Mutating an antibody Fv against an Alcanivoracaceae two-component sensor

The target was a two-component hybrid sensor and regulator from Alcanivoracaceae, or possibly one domain of it.

Target sequence: MEHLPVLDTALVAELRDIMGQDYPMLVAAWRRDATQRLEELTGARQADNREALRRAAHTLKGSSSNLGAARVAGLCALLEQKTMSLSEVEIDSCLVAIDTAVSEAGDALQSTLD

Starting Fv, numbered sequentially along each chain: VH: QVQLQESGPGLVKPSETLSLTCTVSGFSLSRYLWHWVRQAPGKGLEWLGVIIHGFEPIYNTPFTSRLTISVDTSKNQFSLKLSSVTAADTAVYYCARPYKGYFDHWGQGTLVTVSS VL: EIVLTQSPDFQSVTPKEKVTITCRASQSIKKYLHWYQQKPDQSPKLLIKHADELDSGIPSRFSGSGSGTDFTLTINSLEAEDAATYYCQQSNNMPRTFGQGTKLEIK

Modelled complex:
């Protein structure tokens, strides 16, 4: 999961082709969704609410898979699957990794707009 | 080959919820924009909304309070629910797939009549 | 929301005439305007994409032109089978919008 590329370049190329003029809107929509999901993950962690962590990870996994942000999707899948069994330190490490992957995907997606 | 097929009840009573399903074959639902369009008898085409799996739907303004579009990837289907219907909601309902903004695939359409 | 206004709403036409249908957008939609033909009891059929690109299999008597706010569909020598309703649709913005339609009938 963590070894996945930042972007699934074949899927991104397919989406750019199919979406045409709508592609920048889709990238912007993903950035807004990712920002909101990161806020939800942080809030759920502060509230010690593992079910809320799992739900936010599930949502971000879905949107990221559909857009080709493969590394984000992989990390979210791991958190979704293992939320109930991970230690607090391991959850914190996973949240940092997800935050980093979102930033990496955002920069990579921005480059596809130029 | 991609095919889209609308299904659902042809008759709905006023004030109830209209519910339709579009079954997609020959292509994965999770990778595209999926649209609903309708046409009242003798009237023009009216765009209802769009969904990509994993993102919030976008609805045409008059329908934002009554319309829900959702996806079931396990069945490769997406659905439309329109609440509080009146006779004005009688129409042929189409599902459609875009390519670069134009609709290159349409379902056959299904007539829904709102009547007592 | 981008409003598309078609002209005329209705036209009775003679075979072999040149027919022109216009679509005006309430703001610039660049080239992101598409034309459909619809016959009774059928789904819409794509004719022209991105203002001026003829879809595969569409007869060459159909053509499209325009950009920005003013667009035209032309049928250069009308045939009886072209009696139908024609719609423009924009894809520059969400929500997507259609023109109100232009109905062509044969005299």
């Amino acid at each position: 999961m963590e070894h996945l590329p930042v972007l699934d370049t074949a899927l991104v190329a397919e989406l750019r082709d199919i979406m045409g003029q709508d592609y920048p809107m889709l990238v912007a929509a993903w950035r807004r969704d990712a920002t909101q999901r990161l806020e939800e993950l942080t809030g759920a962690r502060q509230a010690d609410n593992r079910e809320a962590l799992r739900r936010a990870a599930h949502t971000l996994k879905g949107s990221s898979s559909n857009l080709g942000a493969a590394r984000v999707a992989g990390l979210c899948a791991l958190l979704e699957q293992k939320t109930m069994s991970l230690s607090e330190v391991e959850i914190d490490s996973c949240l940092v990794a997800i935050d980093t992957a979102v930033s990496e995907a955002g920069d990579a997606l921005q480059s596809t707009l130029d | 080959q991609v095919q889209l097929q609308e299904s659902g009840p042809g008759l709905v009573k006023p004030s109830e919820t209209l519910s339709l399903t579009c079954t997609v074959s020959g292509f994965s639902l999770s990778r595209y924009l999926w649209h609903w369009v309708r046409q009242a008898p003798g009237k023009g085409l009216e765009w209802l909304g769009v969904i990509i799996h994993g993102f919030e739907p976008i609805y045409n303004t008059p329908f934002t309070s009554r319309l829900t579009i959702s996806v079931d990837t396990s069945k490769n289907q997406f659905s439309l629910k329109l609440s509080s219907v009146t006779a004005a909601d009688t129409a042929v309902y189409y599902c459609a797939r875009p390519y670069k903004g134009y609709f290159d695939h349409w379902g056959q359409g299904t007539l829904v009549t709102v009547s007592s | 929301e981008i409003v598309l206004t078609q002209s005329p709403d209705f036209q009775s036409v003679t075979p072999k005439e040149k027919v022109t249908i216009t679509c005006r957008a309430s703001q610039s939609i660049k080239k992101y305007l598409h034309w459909y033909q619809q016959k009774p009891d059928q789904s819409p059929k794509l004719l022209i994409k991105h203002a001026d690109e003829l879809d595969s299999g569409i007869p060459s008597r159909f053509s499209g032109s325009g950009s920005g706010t003013d667009f035209t569909l032309t049928i250069n020598s009308l045939e009886a089978e072209d009696a139908a309703t024609y719609y423009c649709q924009q894809s520059n913005n969400m929500p997507r919008t259609f023109g109100q339609g232009t109905k062509l009938e044969i005299k």

All structures and binding effects described here came from computation rather than measurement.

The mutation VH Y32->F, in CDR-H1, made no appreciable difference in silico, so the starting Fv remained the template, the best design so far on which each mutant was built. The tyrosine lay against target I18, and the phenylalanine kept that contact while also reaching E14. The hydroxyl appeared dispensable.

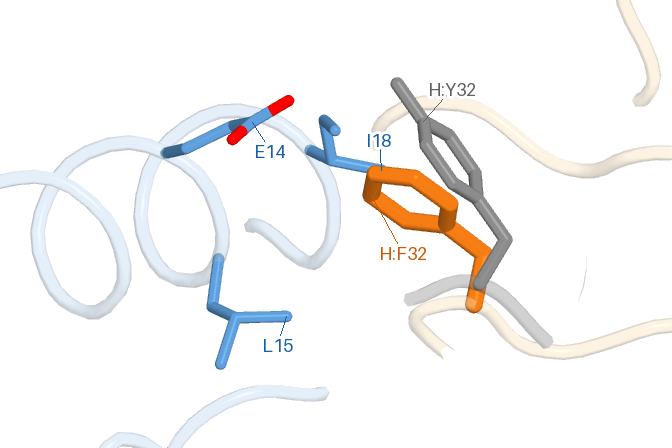
VH Y32->F beside target E14, L15 and I18, with the old side chain in gray, the new one in orange and target residues in blue. In every panel, a dashed line is a polar contact in that particular model; the text counts only contacts that most of the models share.

VH H53->L, in CDR-H2, was computed to be neutral. The histidine rested against target N66 and made a backbone hydrogen bond to it, whereas leucine only grazed it. Since that loss cost little, the original interaction was probably modest.

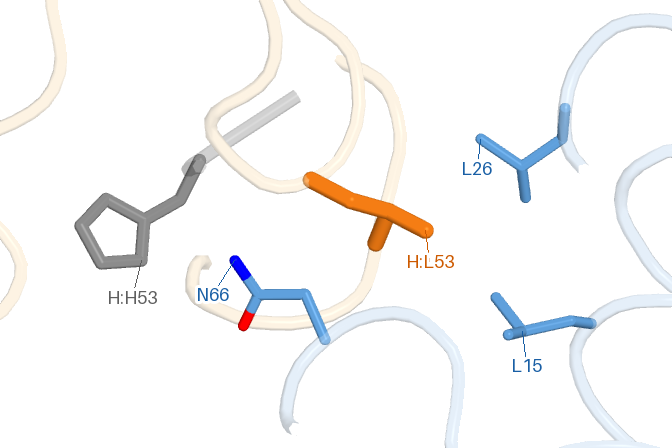
VH H53->L with target L15, L26 and N66.

With VH Y99->R, in CDR-H3, the Fv was about as likely to bind, by the model. The tyrosine's hydrogen bond to target D17 and its packing against D17 and I18 gave way to a salt bridge with D17. Elsewhere, VH L33 reached target M25, and VL S91 replaced VL Y32 as a hydrogen-bond partner of target Q21. The gains and losses seemed to cancel.

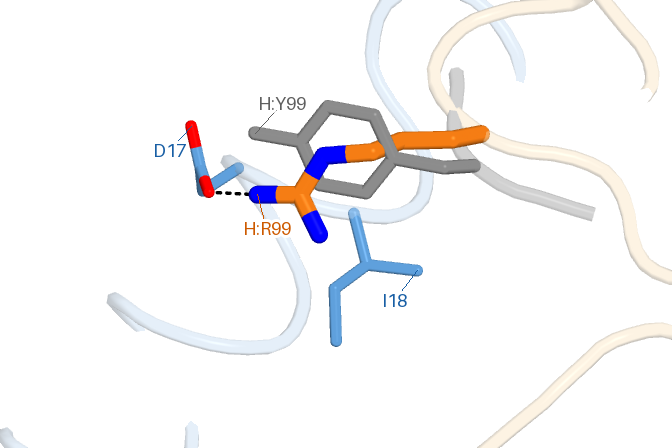
VH Y99->R next to target D17 and I18.

VH H53->D outperformed the template in silico and took its place. Aspartate kept the backbone hydrogen bond to target N66 and added one through its side chain, while VL M94 gained contact with target M25. A carboxylate is a good acceptor for an asparagine amide, which may explain why it helped where leucine had not.

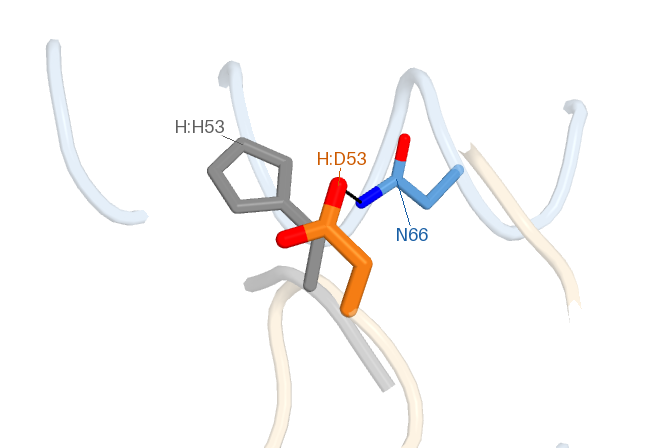
VH H53->D and target N66.

VL N93->Y, in CDR-L3, was computed to be unfavorable and was dropped. Neither residue made a lasting contact with the target, so the contacts offered no explanation.

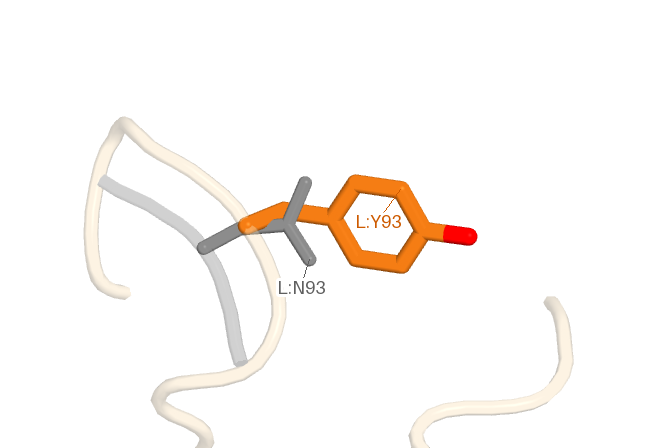
VL N93->Y, with no target residue near enough to draw.

The VH L33->A mutant, altered in CDR-H1, was far less likely to bind, by the model. Leucine had sat against target M19, and with alanine the Fv could not be placed reliably on the target. A methyl group was presumably too small to sustain an important hydrophobic contact.

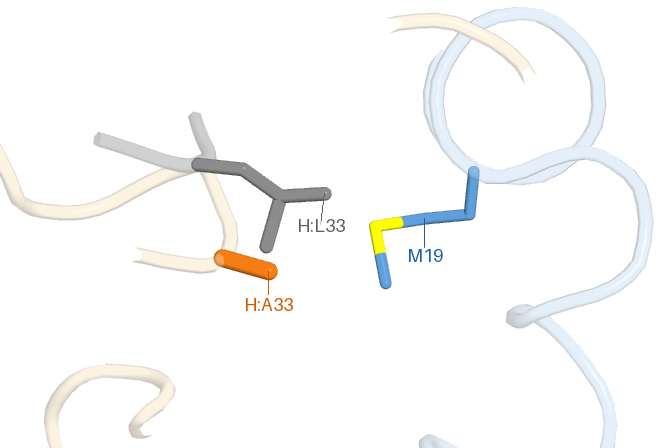
VH L33->A with target M19.

Combining VH W34->I, VH K100->R and VL N92->D left the computed outcome essentially unchanged, and none was kept. VH position 34 did not engage the target with either residue. In CDR-H3, arginine preserved the lysine's salt bridge to target D17 and its main-chain hydrogen bond with I18, but traded packing against D17 for a hydrogen bond to that residue's backbone. In CDR-L3, aspartate turned a glancing contact with target Q21 into a hydrogen bond. In this combination, the added bonds brought no net benefit.

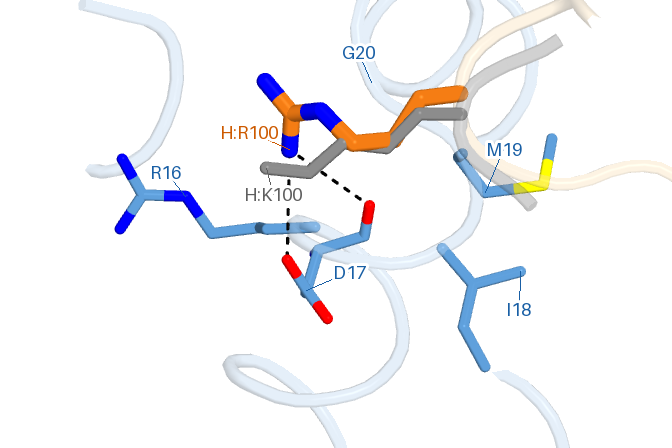
VH K100->R alongside target R16, D17, I18, M19 and G20.

A mutant carrying VH L33->M, VH Y99->K and VL M94->F performed on a par with the template in silico. VH M33 still met target M19, VL F94 still met target M25, and both extended to target D22. VH K99 exchanged the tyrosine's packing and hydrogen bond for a salt bridge with target D17. The mutations may have been individually neutral or may have offset one another.

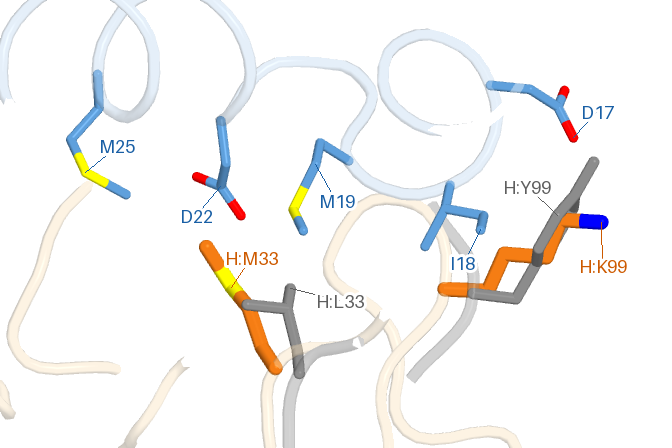
VH Y99->K and VH L33->M with target D17, I18, M19, D22 and M25.

VH S30->T together with VH K100->R and VL N92->D was computed to be favorable, and this became the template. Threonine brushed target N66, where serine had made no stable contact. VH R100 retained all the lysine's interactions, this time including the packing, and added the hydrogen bond to the target D17 backbone. VL D92 again bonded to target Q21, and VH R31 settled against target E14. The same arginine and aspartate had been neutral alongside VH W34->I, so the threonine may have helped, or losing the tryptophan may have masked a gain. No single mutation could be credited.

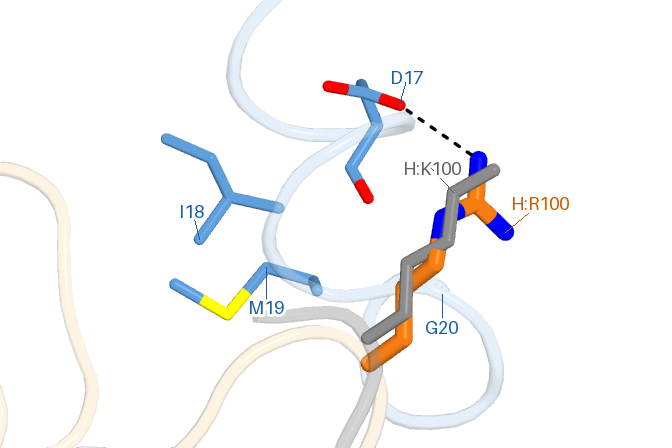
VH K100->R with target D17, I18, M19 and G20.

On its own, VH L33->M had no clear computed effect. Leucine in this template touched target M19, D22 and M25, and methionine kept M19 and D22. Set against the alanine result, this suggested that the position needed hydrophobic bulk near target M19 more than an exact shape.

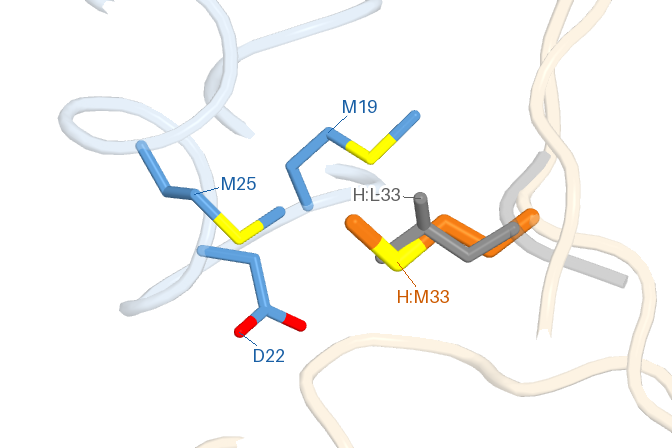
VH L33->M among target M19, D22 and M25.

The mutant with VH R31->H, VH F55->W and VH I58->F underperformed badly in silico. Histidine gave up the arginine's salt bridge to target E14 and its packing with L11 and E14, and merely skimmed I18 and N66. Tryptophan stayed against target L26, A29 and W30 but exchanged S63 for L67. VH F58 lost the isoleucine's contact with target M25, and VH L33 came away from target D22. The missing salt bridge was a plausible cause, though any of the mutations could have contributed.

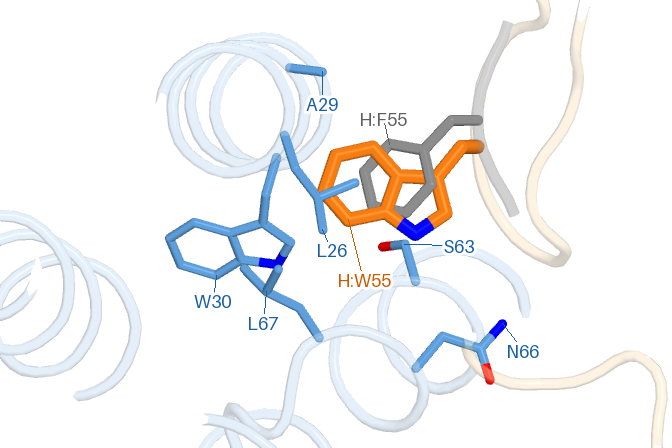
VH F55->W with target L26, A29, W30, S63, N66 and L67.

Introducing VH Y99->R, VH R100->Q and VL M94->F made the Fv less likely to bind, by the model. The salt bridge to target D17 moved from VH position 100 to 99, at the expense of the tyrosine's packing. Glutamine hydrogen-bonded to target D17 and the I18 backbone and touched G20. VL F94 added target D22 to its M25 contact, while VL D92 lost its hydrogen bond to target Q21. Several small losses may have added up.

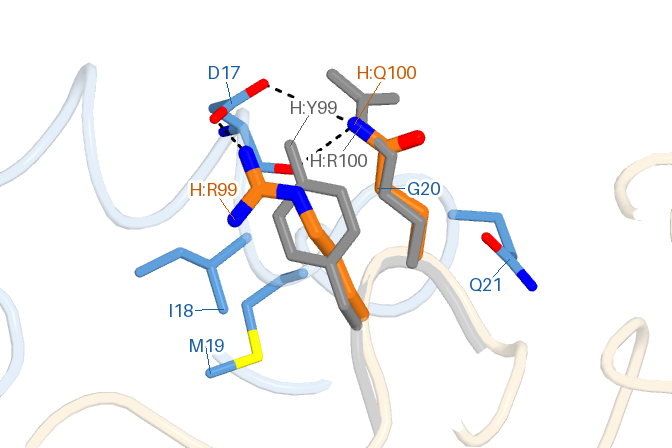
VH R100->Q and VH Y99->R beside target D17, I18, M19, G20 and Q21.

VL D52->S, in CDR-L2, neither helped nor hurt in silico. That fitted a position where neither aspartate nor serine engaged the target.

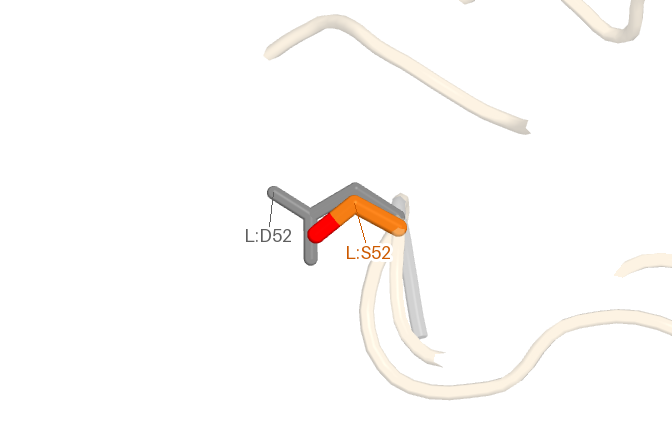
VL D52->S, with no target residue within drawing range.

The combination of VH Y99->R, VL K30->G and VL Y32->N was computed to be strongly unfavorable. Arginine again swapped the tyrosine's contacts for a salt bridge with target D17. In CDR-L1, glycine removed the lysine's faint contact with target Q21, and asparagine kept a hydrogen bond to Q21 without the ring's packing. VH R31 also lost its packing against target E14. Since VH Y99->R alone had been neutral in the starting Fv, suspicion fell on the CDR-L1 mutations, which may have uncovered target Q21 or loosened the loop.

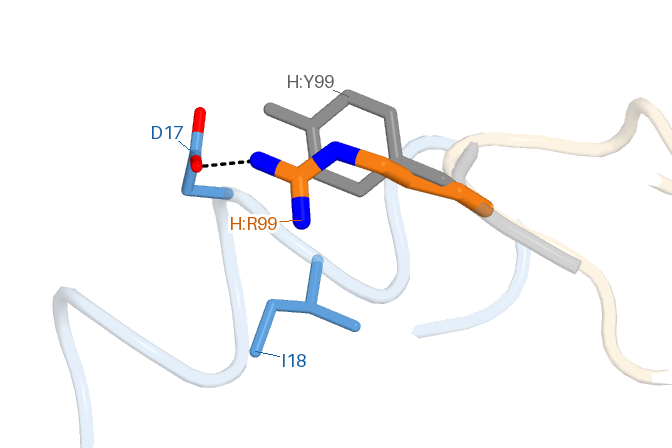
VH Y99->R with target D17 and I18.

VH I58->M, in CDR-H2, roughly matched the template in silico. Both side chains lay against target M25, so either nonpolar residue seemed adequate there.

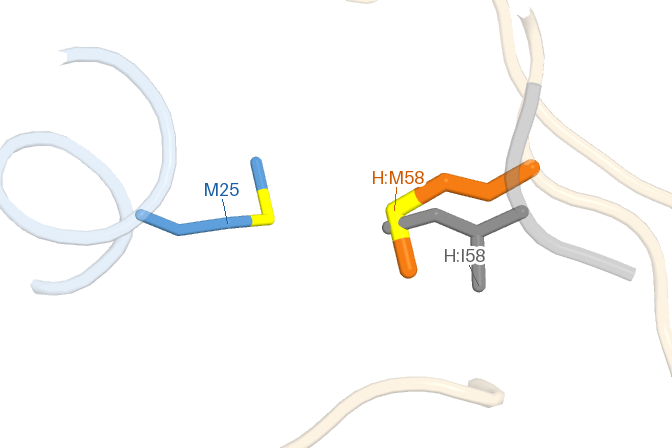
VH I58->M and target M25.

By the model, VH G54->V left the Fv much less likely to bind. This CDR-H2 glycine had lightly touched target S63 and N66. Valine pressed against S63, VH I52 reached target M25 and VH F55 reached target D33, but VH D53 lost its backbone hydrogen bond to target N66. Losing that bond had been tolerated in VH H53->L, so the larger problem was probably a branched side chain distorting the loop or crowding the target helix.

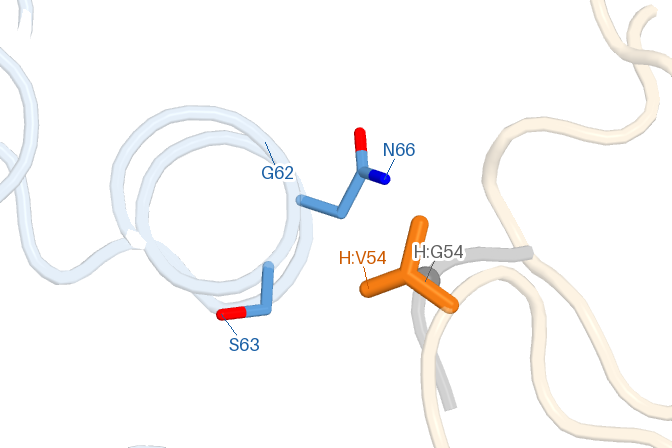
VH G54->V beside target G62, S63 and N66.

VH I52->F, also in CDR-H2, outperformed the template in silico and was carried forward. Isoleucine had contacted only target L26, whereas the ring spanned L15, M19, L26 and N66. The neighboring VH F55 gave up its own contact with target L26. Phenylalanine apparently filled a largely hydrophobic space that isoleucine had left partly empty.

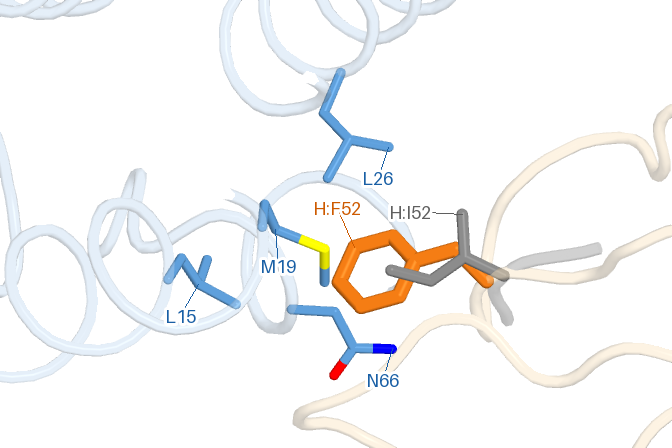
VH I52->F with target L15, M19, L26 and N66.

VH R100->Q was computed to make little difference, and the arginine stayed. Glutamine lost the salt bridge and packing with target D17, but hydrogen-bonded to its side chain and backbone and kept the main-chain bond with I18. Hydrogen bonding therefore seemed sufficient here without a positive charge.

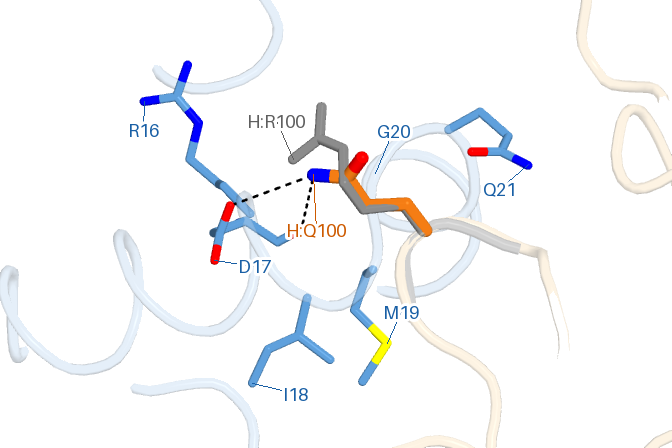
VH R100->Q alongside target R16, D17, I18, M19, G20 and Q21.

The best design carried VH S30->T, I52->F, H53->D and K100->R, plus VL N92->D. It far outperformed the starting Fv in silico, and its interface was predicted with confidence.

Final Fv: VH: QVQLQESGPGLVKPSETLSLTCTVSGFSLTRYLWHWVRQAPGKGLEWLGVIFDGFEPIYNTPFTSRLTISVDTSKNQFSLKLSSVTAADTAVYYCARPYRGYFDHWGQGTLVTVSS VL: EIVLTQSPDFQSVTPKEKVTITCRASQSIKKYLHWYQQKPDQSPKLLIKHADELDSGIPSRFSGSGSGTDFTLTINSLEAEDAATYYCQQSDNMPRTFGQGTKLEIK

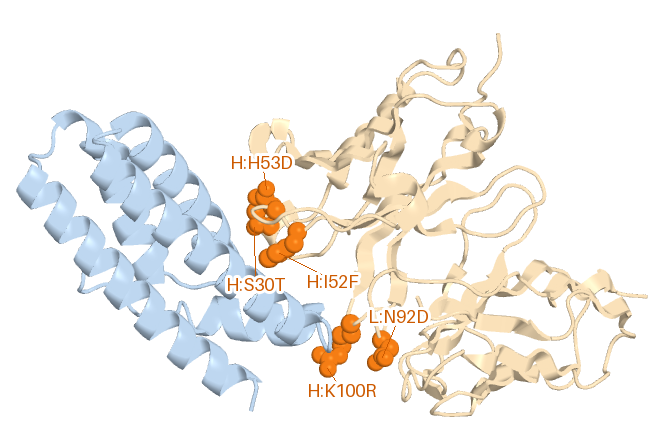
The whole final complex, with the target in pale blue, the Fv in pale orange and the side chains that differ from the start as orange spheres.

Overall, the predictions favored a binder that covered the target's hydrophobic helical surface with sizeable nonpolar side chains. That meant phenylalanine at VH 52 against target L15, M19 and L26, leucine or methionine at VH 33 against target M19, and isoleucine or methionine at VH 58 against target M25. VH F55 extended this surface over target A29 and W30, VL M94 also met target M25, and either tyrosine or phenylalanine at VH 32 covered target I18.

Around that core, the favored design supplied polar partners: VH D53 for target N66, with VH T30 alongside, VH R31 for target E14, VL R96 for target D22, and VL Y32 and D92 for target Q21. VH 99 and 100 engaged target D17 and I18 and were more forgiving, each accepting another hydrogen-bond donor when mutated alone.

The predictions argued against shrinking VH L33 to alanine, replacing VH G54 with a bulky residue such as valine, and putting tyrosine at VL 93. They also disfavored the combinations that altered VH R31, F55 and I58 together, or that paired VH Y99->R with either smaller CDR-L1 side chains or VH R100->Q and VL M94->F, although the responsible mutations were not isolated.